# Side-chain substitutions in a nanobody against a DUF4325 domain-containing protein

The surface covered by the nanobody has two parts: a group of helices bearing both polar and hydrophobic side chains, and a C-terminal loop rich in phenylalanine and leucine. It belongs to a DUF4325 domain-containing protein from Flavobacteriales, and the sequence shown may be a single domain of that protein.

Target: MEINLGDFKNSYSSVFTGRPQGKLARQKLNLDKIDNSSEVIYVIIPDGVSSINPSFFLGLFFDSYKKLKDKFNTKYKFKFLSNNPETINVLQENINDALRNAHNSVNVDFNNLFKL

Starting nanobody: QVQLVESGGGLVQTGDSLRLSCAASGRTDDIFAMGWFRQAPGKERELVAAILADDGRTYYADFAKGRFTISRDNAKNMLYLRMSSLKPEDTAVYYCAARVESYYGGTLESEYYWGQGTQVTVSS

Predicted starting complex, target first:
């Protein structure tokens, strides 16, 4: 099954941004139901995207990560339509950093959350 | 950069309620967590409550449980602390705090921001 994120990008922007926009995309894609299925999901990142803001990614996928944990990367596969290797590397790093943020959030230690 | 401005402090009586507000501006999309700390004269600053950006999970210090409620309005970039059943022991400067996760150069770095504080004084 494929989902294309192009439907959730402003046509005048090259960036996916905003936690509310990510949460809205999650709702419209019905990812809560998809997360219960056994299907592998291919997430299409359209050409013309230069970055994925961590807050948008987490608005979209944090609940999936929390549920799936180590199985997230088995369930969701990212395909980049860009022909520019540097752009692909940036987008992959954006996703990896957002997933690290998700891991830290799931495993948070509230006693050490802030530095005084 | 994130800027935090507290308001809502004041002089109240034992048993009163008070709501503190914290307006966040700047790079608010990168906030990982927000919280309230307090510092009484001659004491160290201590965590009162915290809230996570990703799913809104909350944490409360033992002295705050059942009396204080932390909440966040993401649309307005506001953090709140509703304090009820206030005691003289709650007298302190209350600080809003934010933890921001930055992704410069592919390295995750945590940055911490603090407001100037708002005084809460609870009289006998």

Numbering is sequential along each chain and follows no antibody scheme. All structures and binding outcomes here are computational predictions, and none has been measured.

At the outset, the binder's CDR2 lies near the target's Arg19, Phe62 and Ser105 and extends to Phe110 in the loop. Binder Phe32, in CDR1, sits between the helical Asn101, Asn104 and Ser105 and the loop's Leu113. CDR3 and the framework cover the target's tail, from Leu113 to Leu116. Each step makes one or more substitutions in the incumbent, the best design so far, and is compared with it.

## Y59S

Y59S, in CDR2, is expected to help, and the variant becomes the incumbent. Binder Tyr59 rests against the target's Phe110, and serine keeps that contact with a much smaller side chain. The tyrosine may be an awkward fit, but the contacts alone do not explain the gain.

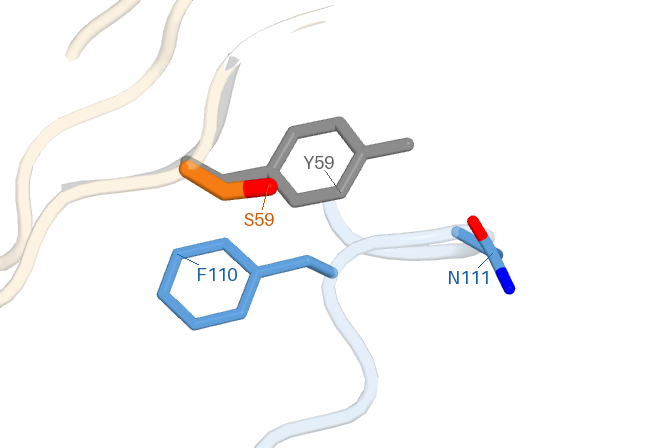
Y59S beside target Phe110 and Asn111, with the old side chain in gray, the new one in orange and target residues in blue. Throughout, dashed lines are the polar contacts of just the one model drawn; the text goes by what most predictions agree on, which may be fewer bonds.

## D54I+D55I+Y112D

Predicted affinity increases with D54I+D55I+Y112D, and all three substitutions are carried forward. In CDR2, binder Asp54 and Asp55 form salt bridges with the target's Arg19 and Lys66, respectively, and both touch Phe62. The isoleucines give up those bridges but hydrogen-bond to Arg19 through their backbones. Ile54 lies against target Pro54 and Leu58, and Ile55 against Leu58, Phe62 and Ser105. In CDR3, Asp112 keeps the tyrosine's contact with target Phe114 and adds a hydrogen bond to the Lys115 backbone.

Elsewhere, binder Glu101 gains a hydrogen bond to target Asn104, binder Asp29 loses one to target Ser55, and binder Arg57 no longer sits near the like charge of Lys66. Covering a hydrophobic patch plausibly outweighs the lost salt bridges, although this step cannot apportion the credit.

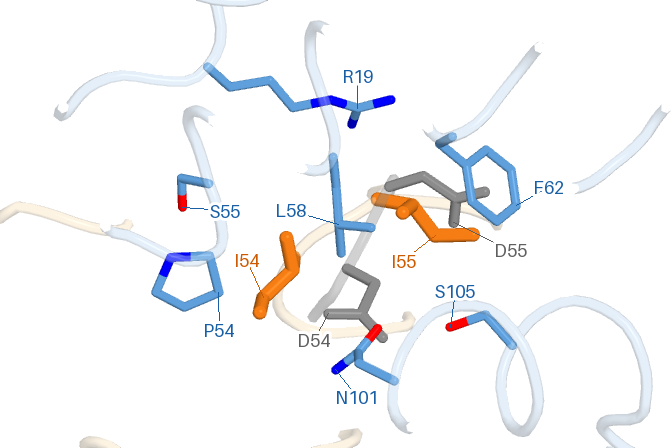
D54I and D55I among target Arg19, Pro54, Leu58 and Phe62, with the old binder superposed on the new pose.

## S59H

S59H leaves predicted affinity essentially unchanged, so serine stays. Histidine touches the target's Phe110 just as serine does, which suggests that the position has room for a modest ring but gains nothing from it.

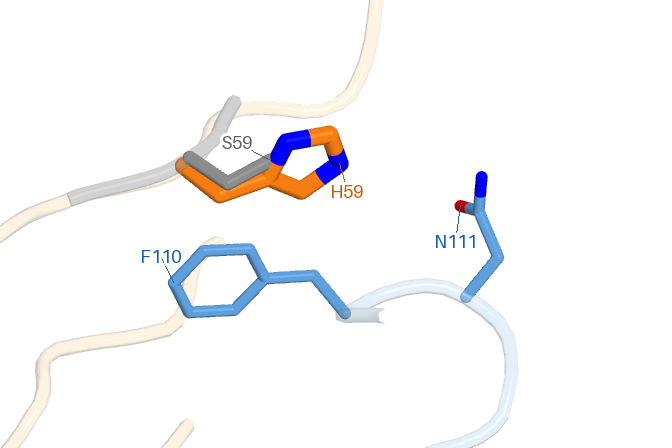
S59H next to target Phe110 and Asn111.

## S59G

S59G is expected neither to help nor to hurt, and it is not adopted. Glycine all but loses contact with the target's Phe110, while binder Leu47, in the framework, now meets that ring. With serine, histidine and glycine performing alike, the earlier gain probably comes from removing tyrosine more than from any interaction peculiar to serine.

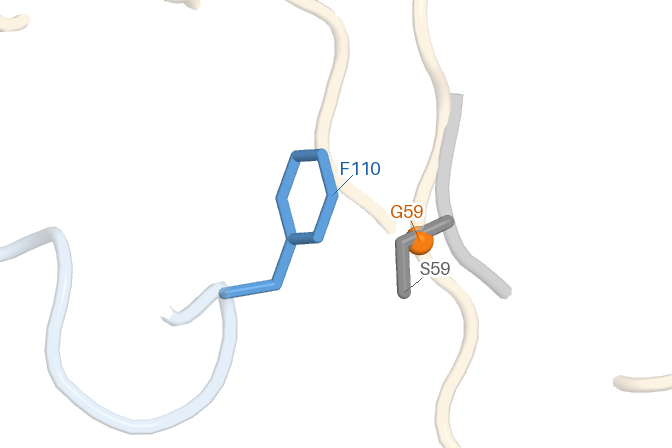
S59G and target Phe110.

## A33L

With A33L, in CDR1, predicted affinity decreases sharply. Binder Ala33 touches the target's Leu113, and leucine reaches Phe114 as well. However, binder Phe32 loses Leu113, Phe37 loses Leu116, and Arg99 loses its hydrogen bond to the Leu113 backbone. The larger side chain appears to crowd the target's tail away from its other partners. The incumbent keeps alanine.

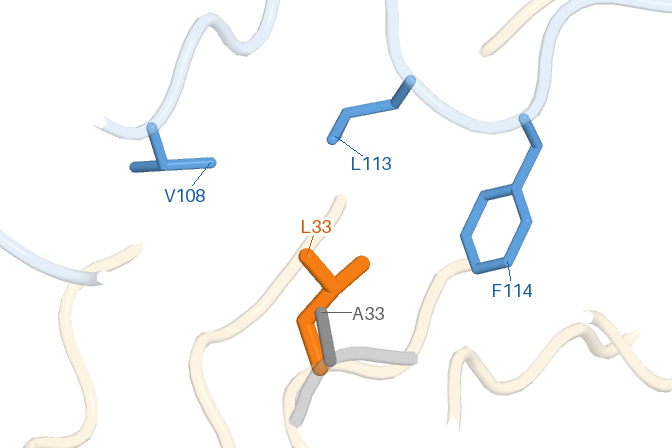
A33L facing target Val108, Leu113 and Phe114.

## F32I+I54L

F32I+I54L is expected to hurt badly and is discarded. The variant cannot be placed reliably on the target, so its contacts are unknown. It removes the ring that spans target Asn101, Asn104, Ser105 and Leu113, and it changes the branching of the side chain against Pro54 and Leu58. Either could be responsible.

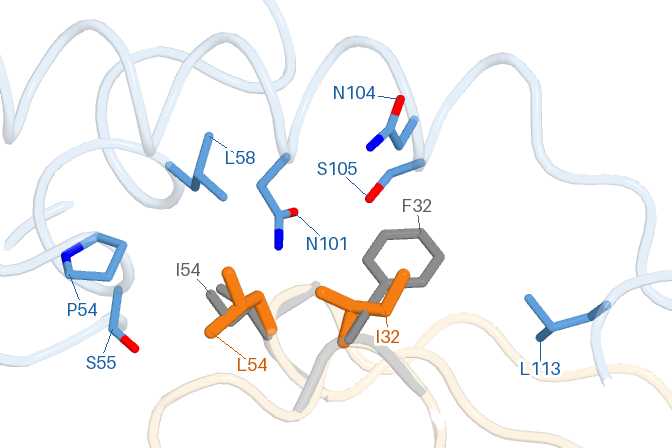
F32I and I54L near target Pro54, Leu58, Asn104 and Leu113, with the variant overlaid on the earlier design's pose.

## M34A+G35R+I55L

A large drop in predicted affinity follows M34A+G35R+I55L, leaving the incumbent in place. No dependable binding geometry emerges. Binder Met34 and Gly35, in CDR1, only graze the target's Phe114, whereas Ile55 covers Leu58 and Phe62. Position 34 usually points into a nanobody's core, and arginine at 35 adds bulk and charge where there was no side chain. Either might disturb the binder itself, so the loss cannot be assigned to Leu55.

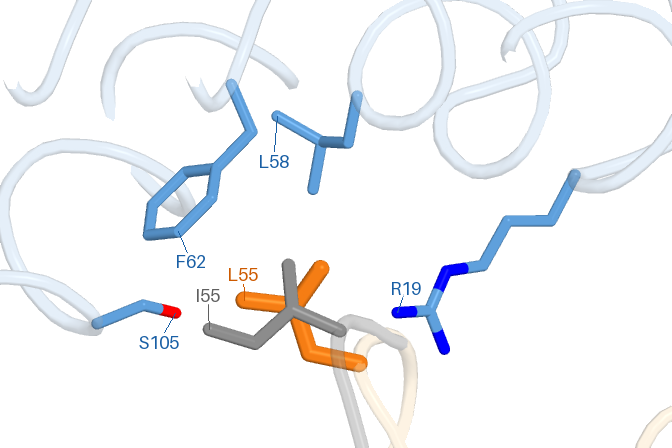
I55L with target Arg19, Leu58, Phe62 and Ser105.

## L52A+D112S

Predicted affinity falls steeply for L52A+D112S, which is set aside. Its position on the target is too uncertain to interpret. In the incumbent, CDR2 Leu52 lies against target Ser105, Val108 and Phe110, and alanine would probably leave a gap there. Serine might also weaken the hydrogen bond from binder position 112 to the target's Lys115 backbone. The two effects are not separated.

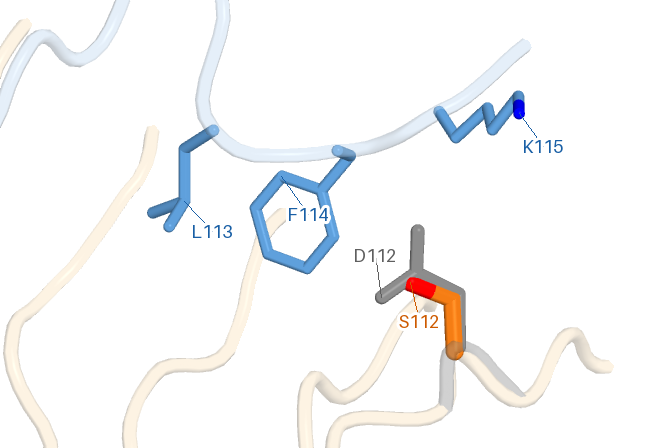
D112S near target Leu113, Phe114 and Lys115, with the variant superposed on the earlier design's pose.

## Y103L

Y103L, in CDR3, makes no appreciable difference to predicted affinity, and tyrosine is retained. In the incumbent, binder Tyr103 leans on the target's Arg100, and leucine does the same. This contact seems to require neither the aromatic ring nor its hydroxyl.

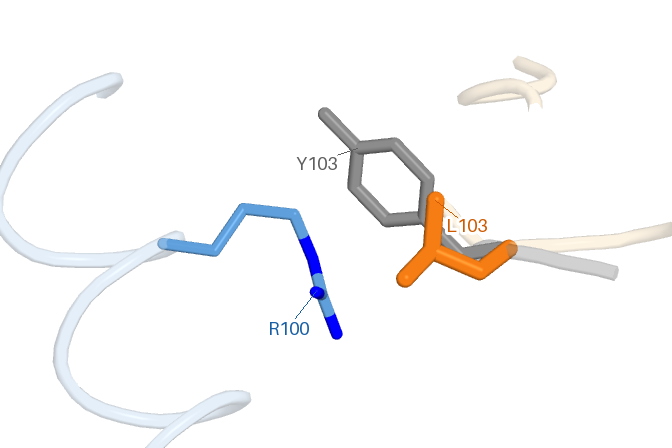
Y103L alongside target Arg100.

## F32L+R57Y+A98S

F32L+R57Y+A98S is expected to hurt considerably, so the incumbent stands. Binder Leu32 touches target Asn104 and Val108 but loses the phenylalanine's contacts with Asn101, Ser105 and Leu113. In CDR2, Tyr57 exchanges the arginine's hydrogen bond to the target's Ser105 backbone for contact with Phe62 and a hydrogen bond to Asp63. CDR3 position 98 remains at the fringe of target Phe114. The lost contacts around Ser105 and Leu113 are a plausible cause, though no substitution is isolated.

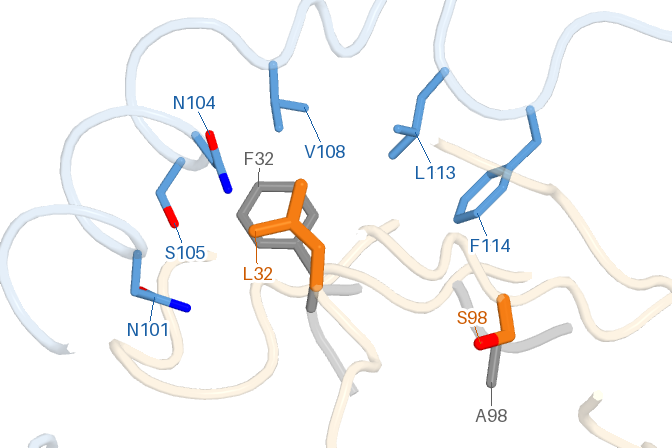
F32L and A98S with target Asn101, Asn104, Ser105, Val108, Leu113 and Phe114.

## I55D

I55D, which restores the starting residue, decreases predicted affinity greatly and is rejected. Binder Ile55 covers target Leu58, Phe62 and Ser105 and makes a backbone hydrogen bond to Arg19. Aspartate only brushes Phe62 and Lys66, without recovering its original salt bridge. The binder also shifts, so that its Phe32 loses target Asn104 and Ser105 and its Leu52 moves from Ser105 to Leu113. This single substitution suggests that hydrophobic packing at position 55 helps to set the whole pose.

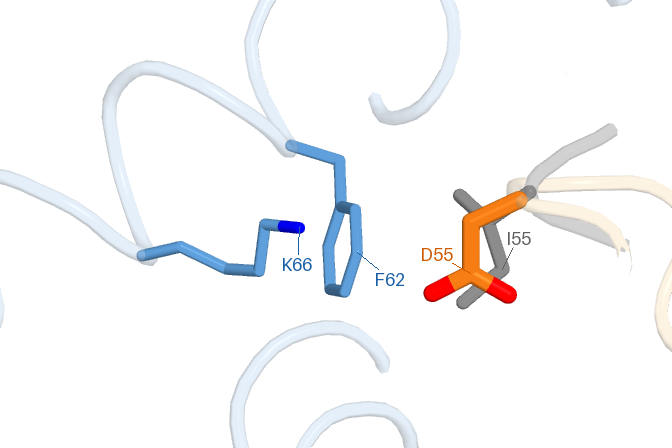
I55D near target Phe62 and Lys66, with the old binder overlaid on the new pose.

## F32Y+R57N

Predicted affinity decreases with F32Y+R57N, and neither substitution is kept. Binder Tyr32 preserves most of the phenylalanine's packing and adds hydrogen bonds to target Asn104 and Ser105. Asn57, however, loses the arginine's bond to the Ser105 backbone and has only a marginal contact with Phe110. Binder Glu101 also loses its bond to Asn104. The new hydrogen bonds may simply fail to repay those lost, and the blame could lie with either substitution.

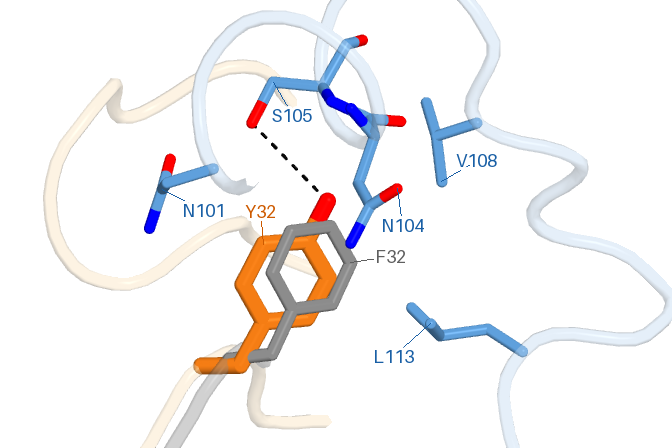
F32Y among target Asn101, Asn104, Ser105, Val108 and Leu113.

## T58Y+A97L

T58Y+A97L is expected to hurt, and the incumbent is unchanged. CDR2 position 58 scarcely reaches the target's Phe110 as either threonine or tyrosine. At the base of CDR3, Leu97 meets target Phe114 as alanine does, while binder Arg57 gains contact with Phe110. Crowding near Phe114 is possible, but the contacts do not account for the loss.

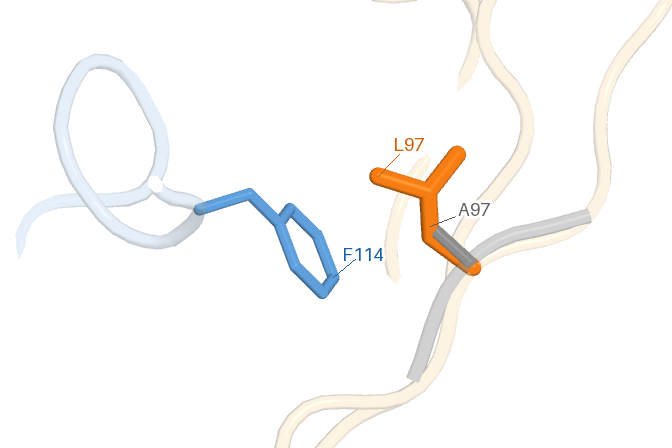
A97L against target Phe114.

## F32Q+I54L+Y103V

For F32Q+I54L+Y103V, predicted affinity decreases markedly, and the variant is dropped. The modelled complex is too doubtful to yield contacts. Glutamine replaces the ring beside target Leu113 with a flexible polar side chain, leucine reshapes the contact with Pro54 and Leu58, and valine shortens the residue beside Arg100. As in F32I+I54L, removal of binder Phe32 coincides with leucine at 54, so their effects remain entangled.

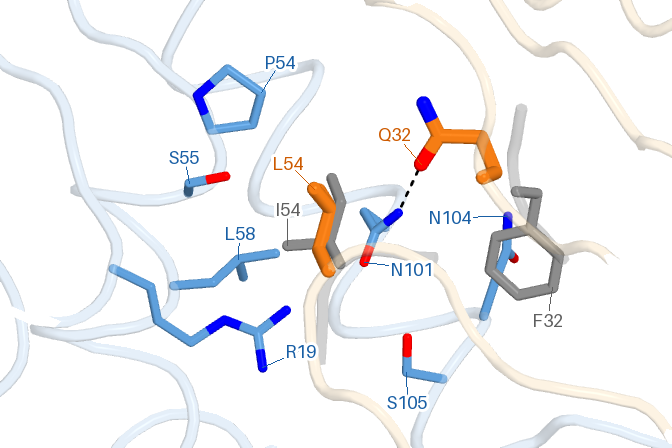
F32Q and I54L with target Arg19, Pro54, Leu58, Asn101, Asn104 and Ser105.

## I54V

With I54V, predicted affinity holds about level, and isoleucine remains. Binder Val54 keeps the backbone hydrogen bond to target Arg19 and the contacts with Pro54 and Leu58, and it also touches Asn101. A slightly smaller β-branched hydrophobic residue apparently serves this patch equally well.

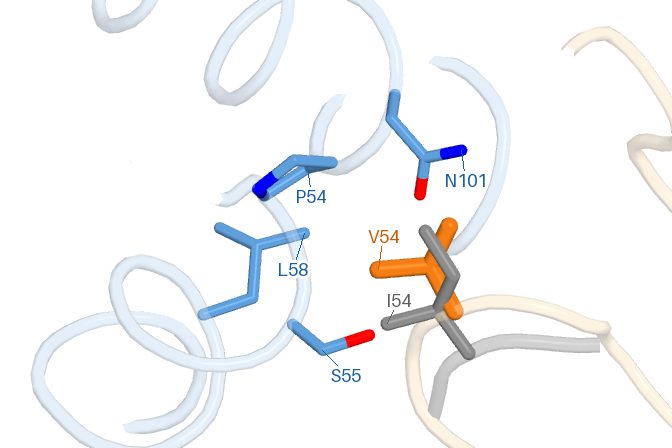
I54V beside target Pro54, Ser55, Leu58 and Asn101.

## R99H+Y103R

R99H+Y103R, both in CDR3, is expected to help and gives a new incumbent. Binder His99 preserves the arginine's contacts with target Leu113 and Phe114, including the hydrogen bond to the Leu113 backbone. Arg103 forms a salt bridge with the target's Asp97, although it lies near the like charge of Arg100. Binder Leu108 now meets Arg100 and Leu47 meets Phe110, while Ala33 loses Leu113. The salt bridge is an attractive explanation, but neither substitution is tested alone.

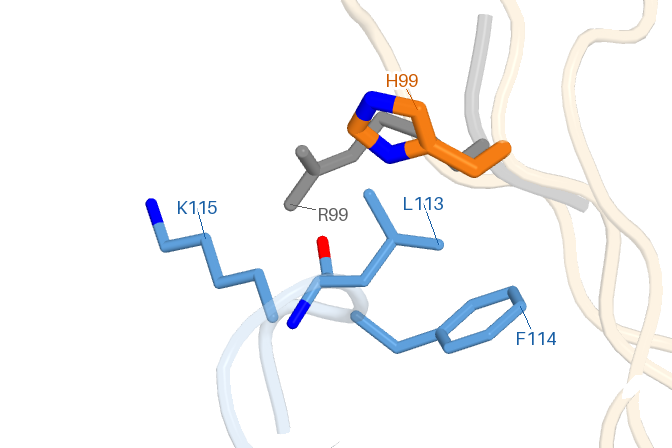
R99H next to target Leu113, Phe114 and Lys115.

## I54D

I54D, a return to the starting residue, is expected to hurt severely and is not retained. Binder Asp54 keeps the backbone hydrogen bond to target Arg19 and the contact with Pro54, and it adds hydrogen bonds to Ser55 and Asn101. It loses Leu58, however, and does not regain its salt bridge with Arg19. Since valine is tolerated here, the likely cost lies in placing a carboxylate against a hydrophobic patch, which the added hydrogen bonds do not offset.

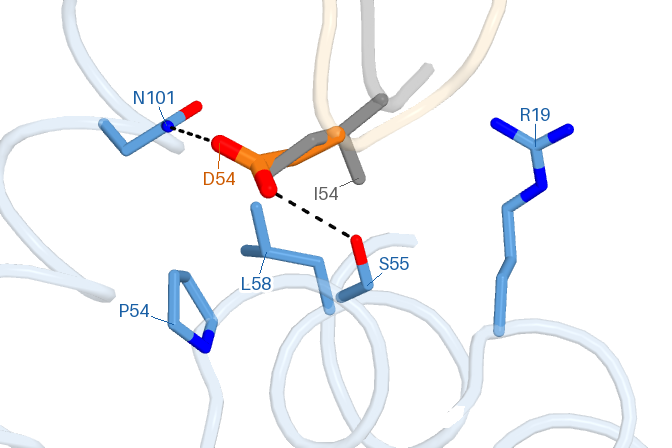
I54D among target Arg19, Pro54, Ser55, Leu58 and Asn101.

## The resulting design and what the target favors

The best design carries D54I+D55I+Y59S+R99H+Y103R+Y112D. Its interface is modelled with confidence, and its predicted affinity is far higher than that of the starting nanobody.

Final nanobody: QVQLVESGGGLVQTGDSLRLSCAASGRTDDIFAMGWFRQAPGKERELVAAILAIIGRTSYADFAKGRFTISRDNAKNMLYLRMSSLKPEDTAVYYCAAHVESRYGGTLESEDYWGQGTQVTVSS

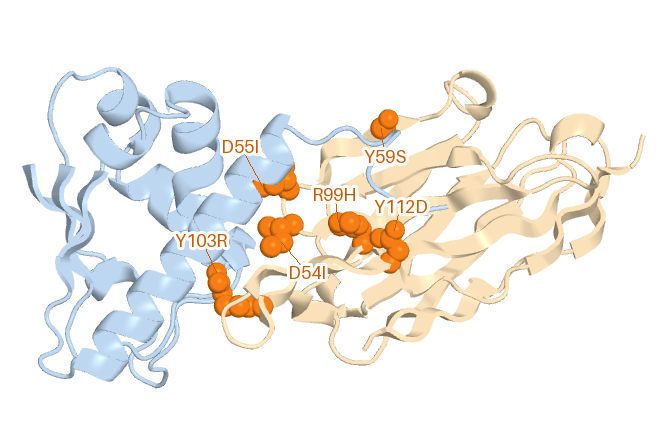
The whole final complex, with the target in pale blue, the binder in pale orange and side chains that differ from the start as orange spheres.

The predictions most clearly favor hydrophobic side chains over the target's Pro54, Leu58 and Phe62: isoleucine or valine at binder position 54 and isoleucine at 55, with backbone hydrogen bonds to Arg19. Aspartate at either position is strongly disfavored, despite the nearby positive charges.

They also favor keeping binder Phe32, Leu52 and Arg57 around the target's Ser105. Every variant that replaces one of them fares worse, though always in company with other substitutions. Along the target's tail, the favored arrangement has binder Phe37, Arg45 and Trp114 around Leu116, with His99 and Asp112 hydrogen-bonded to the backbone. Binder position 33 should stay small, and alanine is the safer choice at 97.

There is more latitude at binder position 59, where serine, histidine and glycine are comparable and tyrosine is best avoided. Position 103 accepts tyrosine or leucine, and the best design pairs an arginine there with target Asp97. Overall, the predictions favor close hydrophobic packing on the helices and an uncrowded fit around the tail, and they caution against trading either for additional contacts.